Side-chain swaps in a minibinder against a Bacteroidaceae zinc ribbon domain-containing protein

This site asks a binder to cover aromatic and aliphatic side chains while accommodating acidic and cysteine-bearing loops beside them. The target is a zinc ribbon domain-containing protein from Bacteroidaceae, possibly a single domain of it. All structures and effects on binding here are a prediction model's estimates, not measurements.

Target sequence: MDIDNEKKYCQSCGMPLDIEGISEYGTNSDGTLNQEFCSCCLNSGKYLFDFSMEYLIYLWGLFPDSYNQIAGTNYKSEELRNVLSDRLPNLKRWKQKIRH

Starting 80-residue binder: DRLEEVLEDIQELIKKLESADPEKAEEKYEELLEELEEILEEKAGGEEDDGDLQQLYQAARFILRPIFIAARRRKAEENN

Predicted starting complex, target first:
């Protein structure tokens, strides 16, 4: 029960961590691992990309097959955009910036 | 238009990486990053400040890296 609810997603891009998706963690400013972000998004405490949340969702919607290969999913473009539109606003990177 | 051509080129780079032999995925990834830079230099026309091209460059790098990491992970799993 709790195990099924403890799926971890990168708090920036929304890709699964540890199980099916990106298996490299990002790093904090002091060089220690940050287990809440993937290395594609966070390095030394800084985000590697300046995309808006909406642009990131758009990008994955352009490449649903690539997302599916990485994450082990089978979404079509529209389904993927809907899934990410639900997921990304709740992530740490986007949650506070949306309210400003 | 210029941005559409760049996007098509990026799509080809992604496909090349996705179809690459997992054993050679790191070498292919590095080649494709160099190719990406050449594409952007050609389309930018030198020193033009074009925020849309810079955003596409960042987008391509963002997409290619997790594909490479996933390929590397799959290779490690197959070797076990």
């Amino acid at each position: 029960m709790d195990i099924d609810n403890e799926k971890k997603y990168c708090q920036s891009c929304g890709m699964p961590l540890d199980i099916e998706g990106i298996s490299e963690y990002g790093t904090n400013s002091d060089g220690t691992l940050n287990q809440e972000f993937c290395s594609c998004c966070l390095n030394s405490g800084k985000y590697l990309f300046d995309f808006s949340m909406e642009y990131l969702i758009y990008l994955w919607g352009l490449f649903p097959d690539s997302y599916n290969q990485i994450a082990g999913t089978n979404y079509k473009s529209e389904e993927l955009r809907n899934v990410l539109s639900d997921r990304l606003p709740n992530l740490k990177r986007w949650k506070q910036k949306i309210r400003h | 238009d210029r941005l559409e051509e760049v996007l098509e080129d990026i799509q080809e780079l992604i496909k090349k990486l996705e179809s690459a032999d997992p054993e050679k995925a790191e070498e292919k990834y590095e080649e494709l990053l160099e190719e990406l830079e050449e594409i952007l230099e050609e389309k930018a026309g030198g020193e033009e400040d074009d925020g849309d091209l810079q955003q596409l460059y960042q987008a391509a790098r963002f997409i290619l890296r997790p594909i490479f990491i996933a390929a590397r992970r799959r290779k490690a799993e197959e070797n076990n």

The binder docks through helix 3, with support from helix 1. Each variant is built on and compared with the incumbent, the best design so far. Swapped residues belong to the binder, and the residues they touch belong to the target.

(1) Q11F+R65V. In helix 1, Q11 rests on target F63; in helix 3, R65 touches C40 and forms a salt bridge with E24. Predicted affinity declines from the incumbent's. F11 meets L62 instead, V65 keeps only C40, and binder R72 also loses its bridge to E24. Leaving that acid without either partner may contribute.

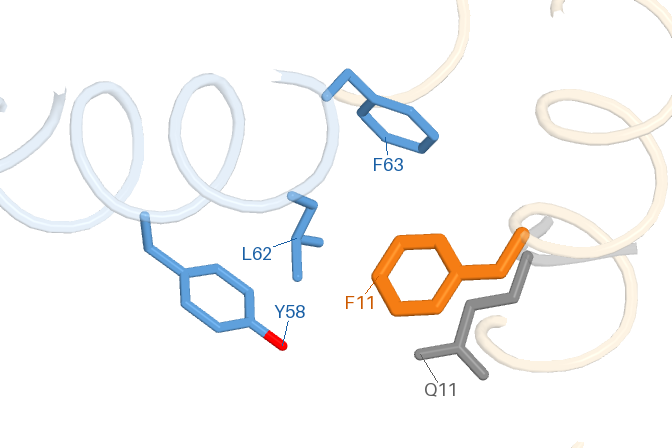
Q11F near target Y58, L62 and F63, with the old binder laid onto the new pose; the old side chain is gray, the new one orange and the target's residues blue. Here and below, any dashes link polar atoms that lie close in one sampled model; the discussion ignores those that don't recur across predictions.

(2) E18A+R65L. E18, in helix 1, hydrogen-bonds to target S66, while R65 pairs with E24. These swaps bring modelled binding down. A18 only grazes Q69, and L65 retains just C40. Two polar links vanish together, so their costs cannot be separated.

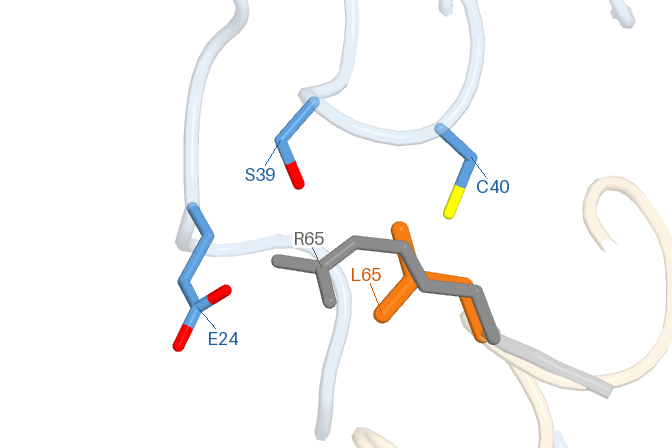
R65L with target E24, S39 and C40.

(3) A59N+I63V. Midway along helix 3, A59 lies against target L59, and I63 against W60 and F63. Versus the incumbent, this variant is predicted to be a far weaker binder. The model finds no reliable docking arrangement. Burying a polar amide while trimming a hydrophobic neighbor plausibly undermines the interface's center.

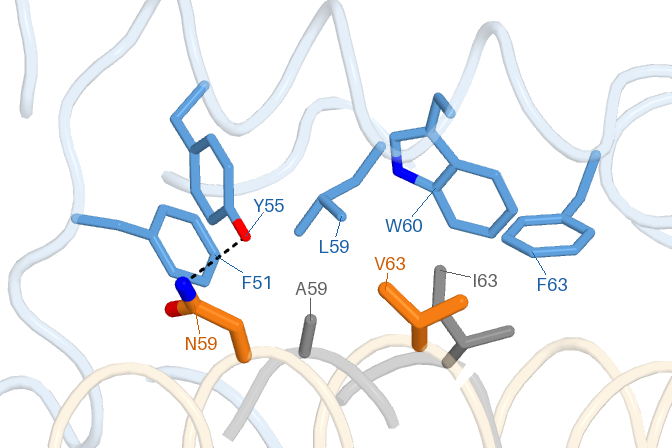
A59N+I63V with target F51, Y55, L59, W60 and F63.

(4) L7F+R65N. L7, in helix 1, brushes target L62 and F63; R65 bridges to E24. In silico, affinity is on par with the incumbent's. F7 settles on L62, N65 keeps C40, and binder E18 adds hydrogen bonds to S66 and Q69. Either the salt bridge is dispensable or these gains offset it.

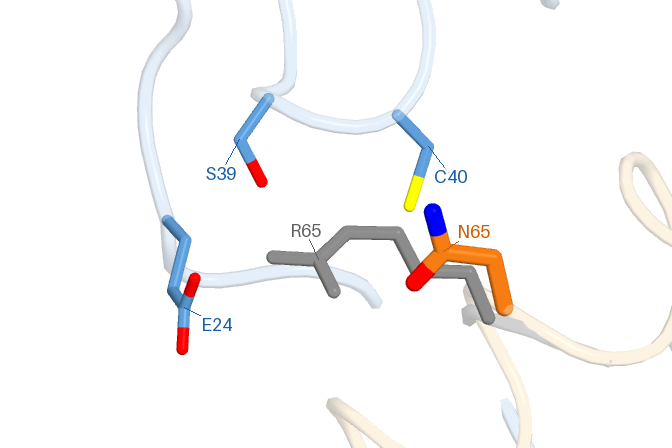
R65N with target E24, S39 and C40.

(5) Q55R+R72Y. In helix 3, Q55 covers target F51 and Y55, and R72 pairs with E24. For predicted binding, the combination is strongly detrimental. R55 gains a salt bridge to D50 but leaves Y55, Y72 finds no stable partner, and binder I69 loses E24. The new charge pair apparently cannot repay these losses.

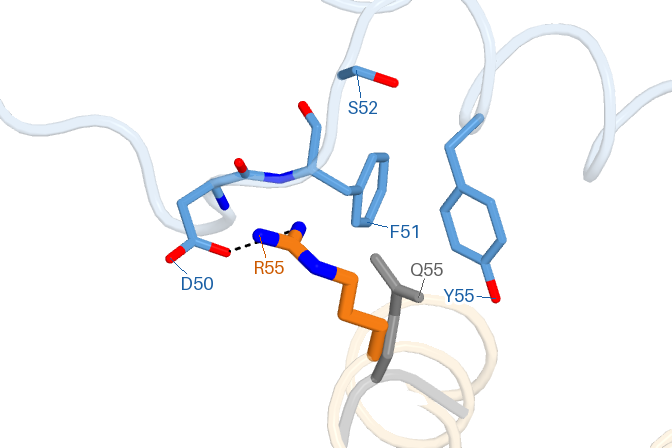
Q55R with target D50, F51, S52 and Y55.

(6) F62L+I63A. F62, in helix 3, fills a pocket of target C13, F49, F51, L56 and W60, while I63 contacts W60 and F63. Computed target binding is diminished. L62 reaches only C13 and W60, A63 gives up W60, and the pose shifts. The smaller side chains probably underfill this hydrophobic surface.

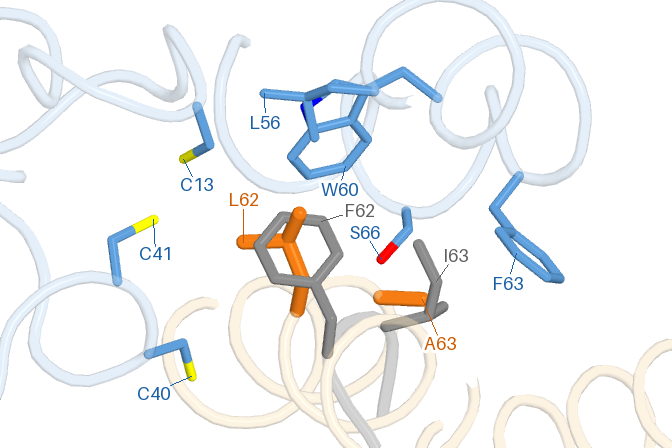
F62L+I63A with target C13, C40, C41, L56, W60, F63 and S66.

(7) F62H+R72F. F62 occupies that pocket, and R72 bridges to target E24. Predicted affinity shows no real departure from the incumbent's. H62 retains C13, F49, F51 and L56, exchanging W60 for C40, while F72 has no lasting contact. A flat ring seems to suit the pocket, and the R72 bridge appears negotiable.

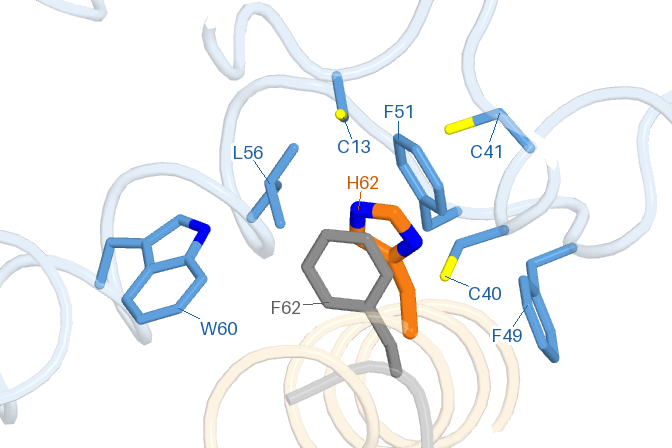
F62H with target C13, C40, C41, F49, F51, L56 and W60.

(8) A59F+R65K. A59 touches target L59, and R65 touches C40 and E24. Modelled binding is down against the incumbent. F59 spreads over F51, L56, L59 and F63, but binder F62 loses F51 and L56, and K65 scarcely reaches E24. The added ring may compete with F62 for space.

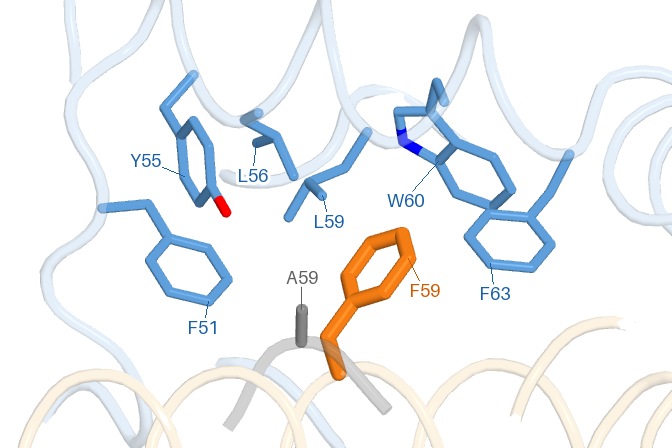
A59F with target F51, Y55, L56, L59, W60 and F63.

(9) E18D+Q58D. E18 bonds to target S66, and Q58, in helix 3, leans on F51. The variant is predicted to be much the weaker binder. D18 bonds to Q69 instead, D58 stays on F51, and both salt bridges to E24 disappear. Aspartate may be too short to preserve the original fit at one or both positions.

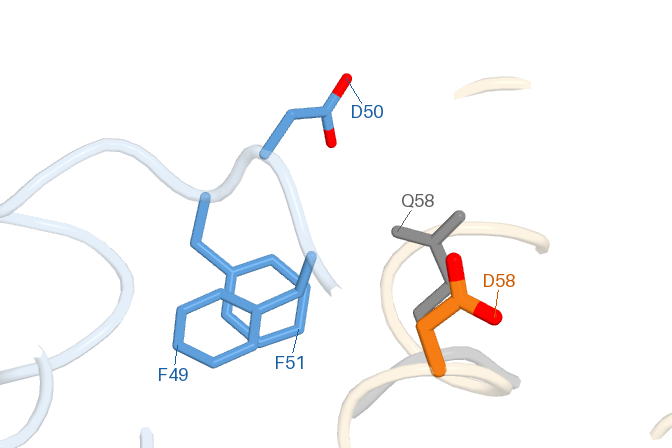
Q58D with target F49, D50 and F51.

(10) R61M+R74Q. In helix 3, R61 has no persistent partner, and R74 skims target Q69. In silico, affinity matches the incumbent's. Neither replacement holds a contact, as fits peripheral positions. Binder R65 loses its bridge to E24 without evident net cost.

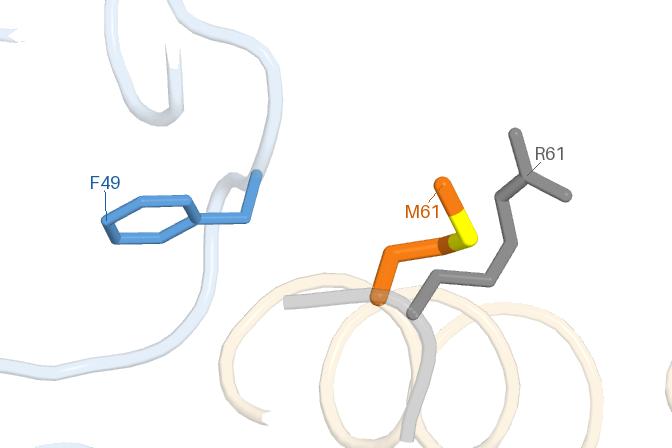
R61M with target F49.

(11) Q58M+R74Y. Q58 rests on target F51, and R74 just reaches Q69. The pair is detrimental to predicted binding. M58 adds F49, Y74 remains marginal, and the R65 bridge is lost. Since variant 10 tolerates that loss, the contacts offer no clear explanation.

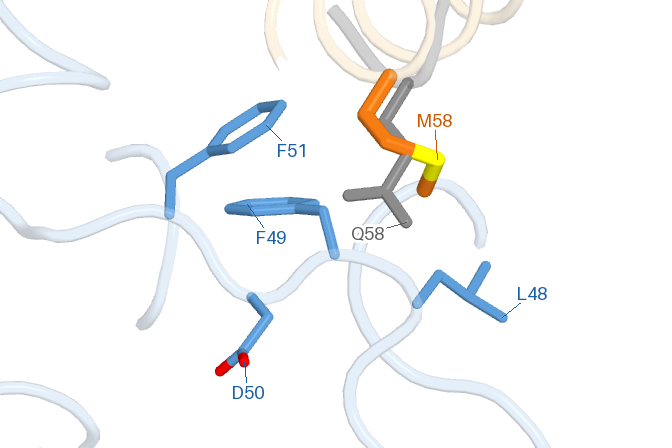
Q58M with target L48, F49, D50 and F51.

(12) L7Y+Q55L. L7 lightly touches target L62 and F63, while Q55 covers F51 and Y55. Computed binding is diminished. Y7 sits more firmly on L62 and F63, and L55 keeps both aromatic partners. These contacts do not account for the decline.

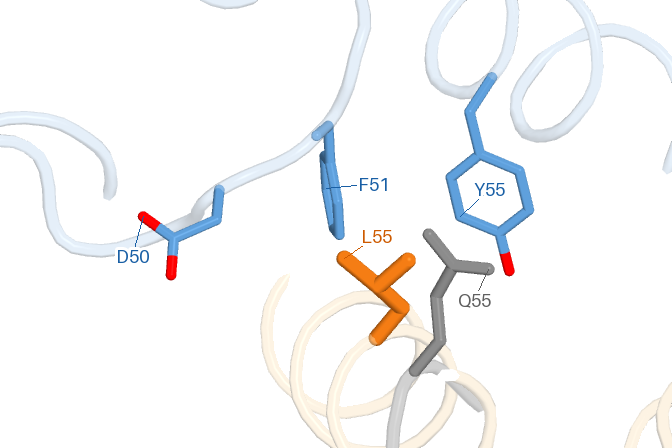
Q55L with target D50, F51 and Y55.

(13) I14V+E77I. I14, in helix 1, contacts target F63; E77, late in helix 3, has no regular partner. Predicted affinity improves, and this variant becomes the incumbent. V14 keeps F63, I77 grazes E20, and binder E18 adds hydrogen bonds to S66 and Q69, although the R65 bridge goes. Removing an acid near E20 may ease repulsion, or valine may let helix 1 seat better.

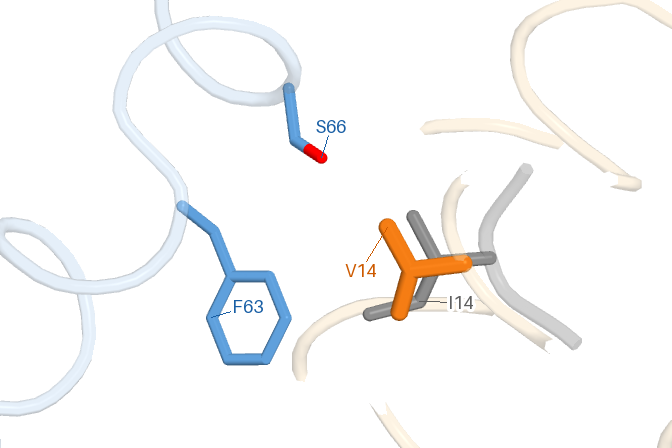
I14V with target F63 and S66.

(14) A59F+R73I. A59 touches target L59, and R73, in helix 3, lies along I22 and E24. Modelled binding falls far below the new incumbent's. F59 takes F51, L59 and F63, while binder Q58 and F62 both lose F51, and I73 hardly meets I22. As in variant 8, crowding by the ring is plausible.

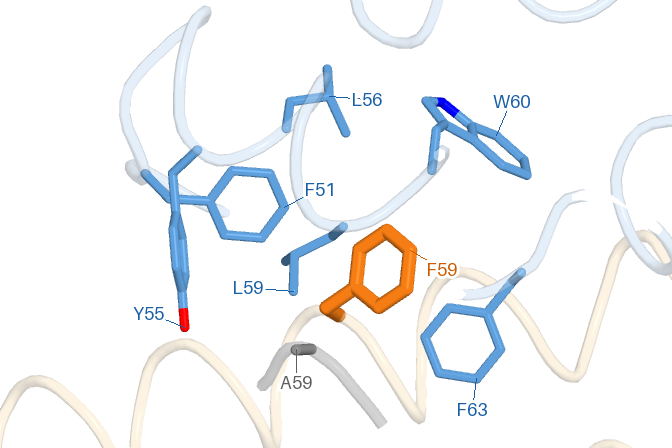
A59F with target F51, Y55, L56, L59, W60 and F63.

(15) I67L+N80Q. I67, in helix 3, contacts target S66 and I70; the terminal N80 makes no sustained contact. Predicted to be the stronger binder, this variant replaces the incumbent. L67 extends to Q69, binder R74 moves its hydrogen bond from that residue's backbone to its side chain, and Q80 stays free. Leucine's shape and greater helix preference are plausible causes, though neither swap is isolated.

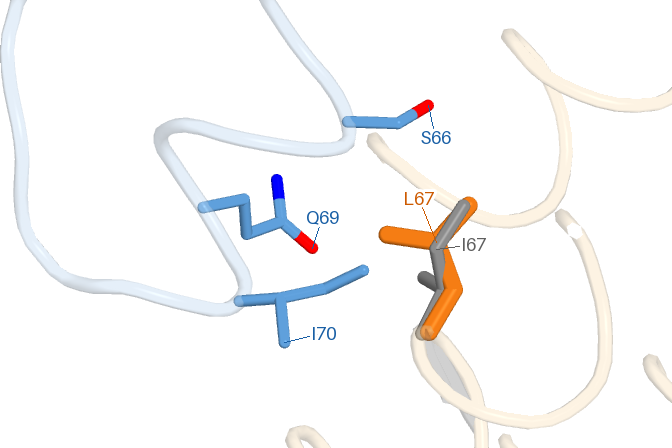
I67L with target S66, Q69 and I70.

(16) P66Q+R73I. P66, within helix 3, touches target C40 and I70, while R73 contacts I22 and bonds to the G21 backbone. In silico, affinity improves, and both swaps are carried forward. Q66 meets C40 and W60, I73 lines I22, S23 and E24, and binder I77 settles on E20 and I22. Replacing proline restores a backbone hydrogen-bond donor and may let the helix fit this loop better. R73I also appears in variant 14, so its value may depend on context.

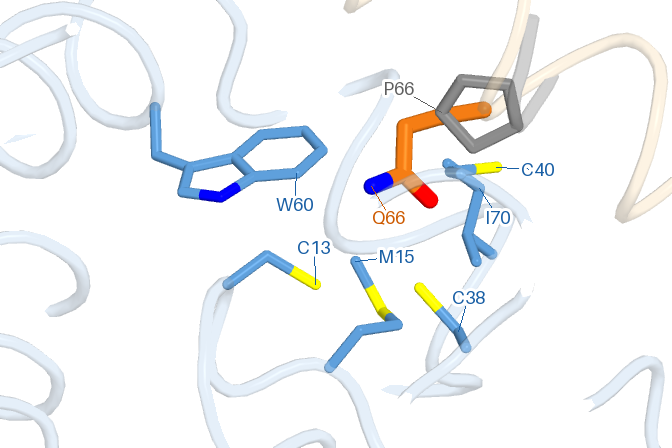
P66Q with target C13, M15, C38, C40, W60 and I70.

(17) A59F+A70Y. These helix 3 alanines touch target L59 and I70, respectively. Enlarging both is detrimental to predicted binding. Y70 keeps I70 and bonds to the Q69 backbone, and F59 covers F51, L59, W60 and F63, but binder F62 loses F51, L56 and L59. Competition between the rings again seems likely.

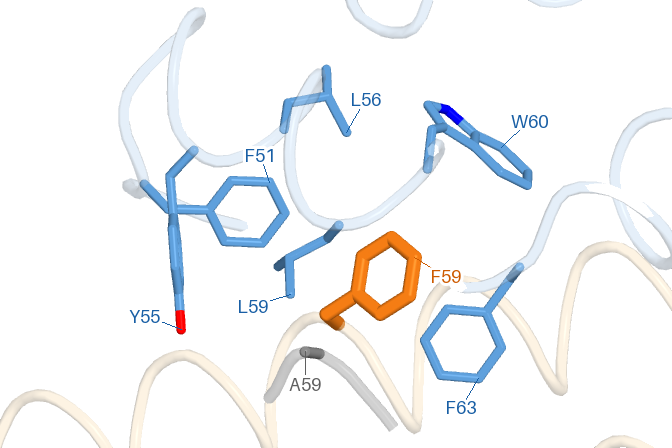
A59F with target F51, Y55, L56, L59, W60 and F63.

(18) Q55K+Q58E. Both glutamines touch target F51, and Q55 also meets Y55. Computed binding is preserved, and the incumbent stays. K55 retains only Y55, while E58 keeps F51. Long polar side chains may suit this edge by packing their stems while leaving their tips in water.

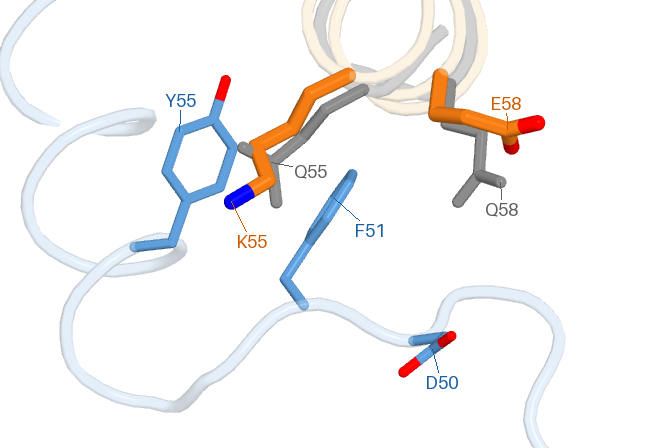
Q55K+Q58E with target D50, F51 and Y55.

The best design overall is variant 16, which carries I14V+P66Q+I67L+R73I+E77I+N80Q. It has a confidently modelled interface and is predicted to bind far better than the start.

Final sequence: DRLEEVLEDIQELVKKLESADPEKAEEKYEELLEELEEILEEKAGGEEDDGDLQQLYQAARFILRQLFIAARIRKAIENQ

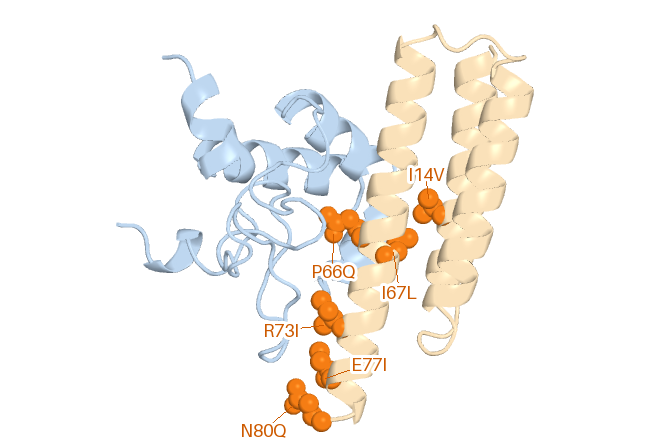
The final complex, with the target pale blue, the binder pale orange and side chains that differ from the start as orange spheres.

The predictions favor a hydrophobic center on helix 3: a flat ring at binder position 62 in the pocket around target F51, L56 and W60, isoleucine at 63 against W60 and F63, and alanine at 59. Further along, they favor glutamine at 66 beside target C40, leucine at 67 against I70, and isoleucines at 73 and 77 along the E20–E24 loop. On helix 1, the favored design keeps valine at 14 on target F63 and glutamate at 18 bonding to S66. Long polar side chains suit binder positions 55 and 58, and neither salt bridge to target E24 appears individually essential.

The predictions disfavor variants with phenylalanine or asparagine at binder position 59, smaller aliphatic side chains at 62 and 63, or shortened side chains at 18. Because swaps come in pairs, these preferences remain inferences. Added contacts alone are a poor guide to predicted binding, especially when they displace binder F62 from part of its pocket.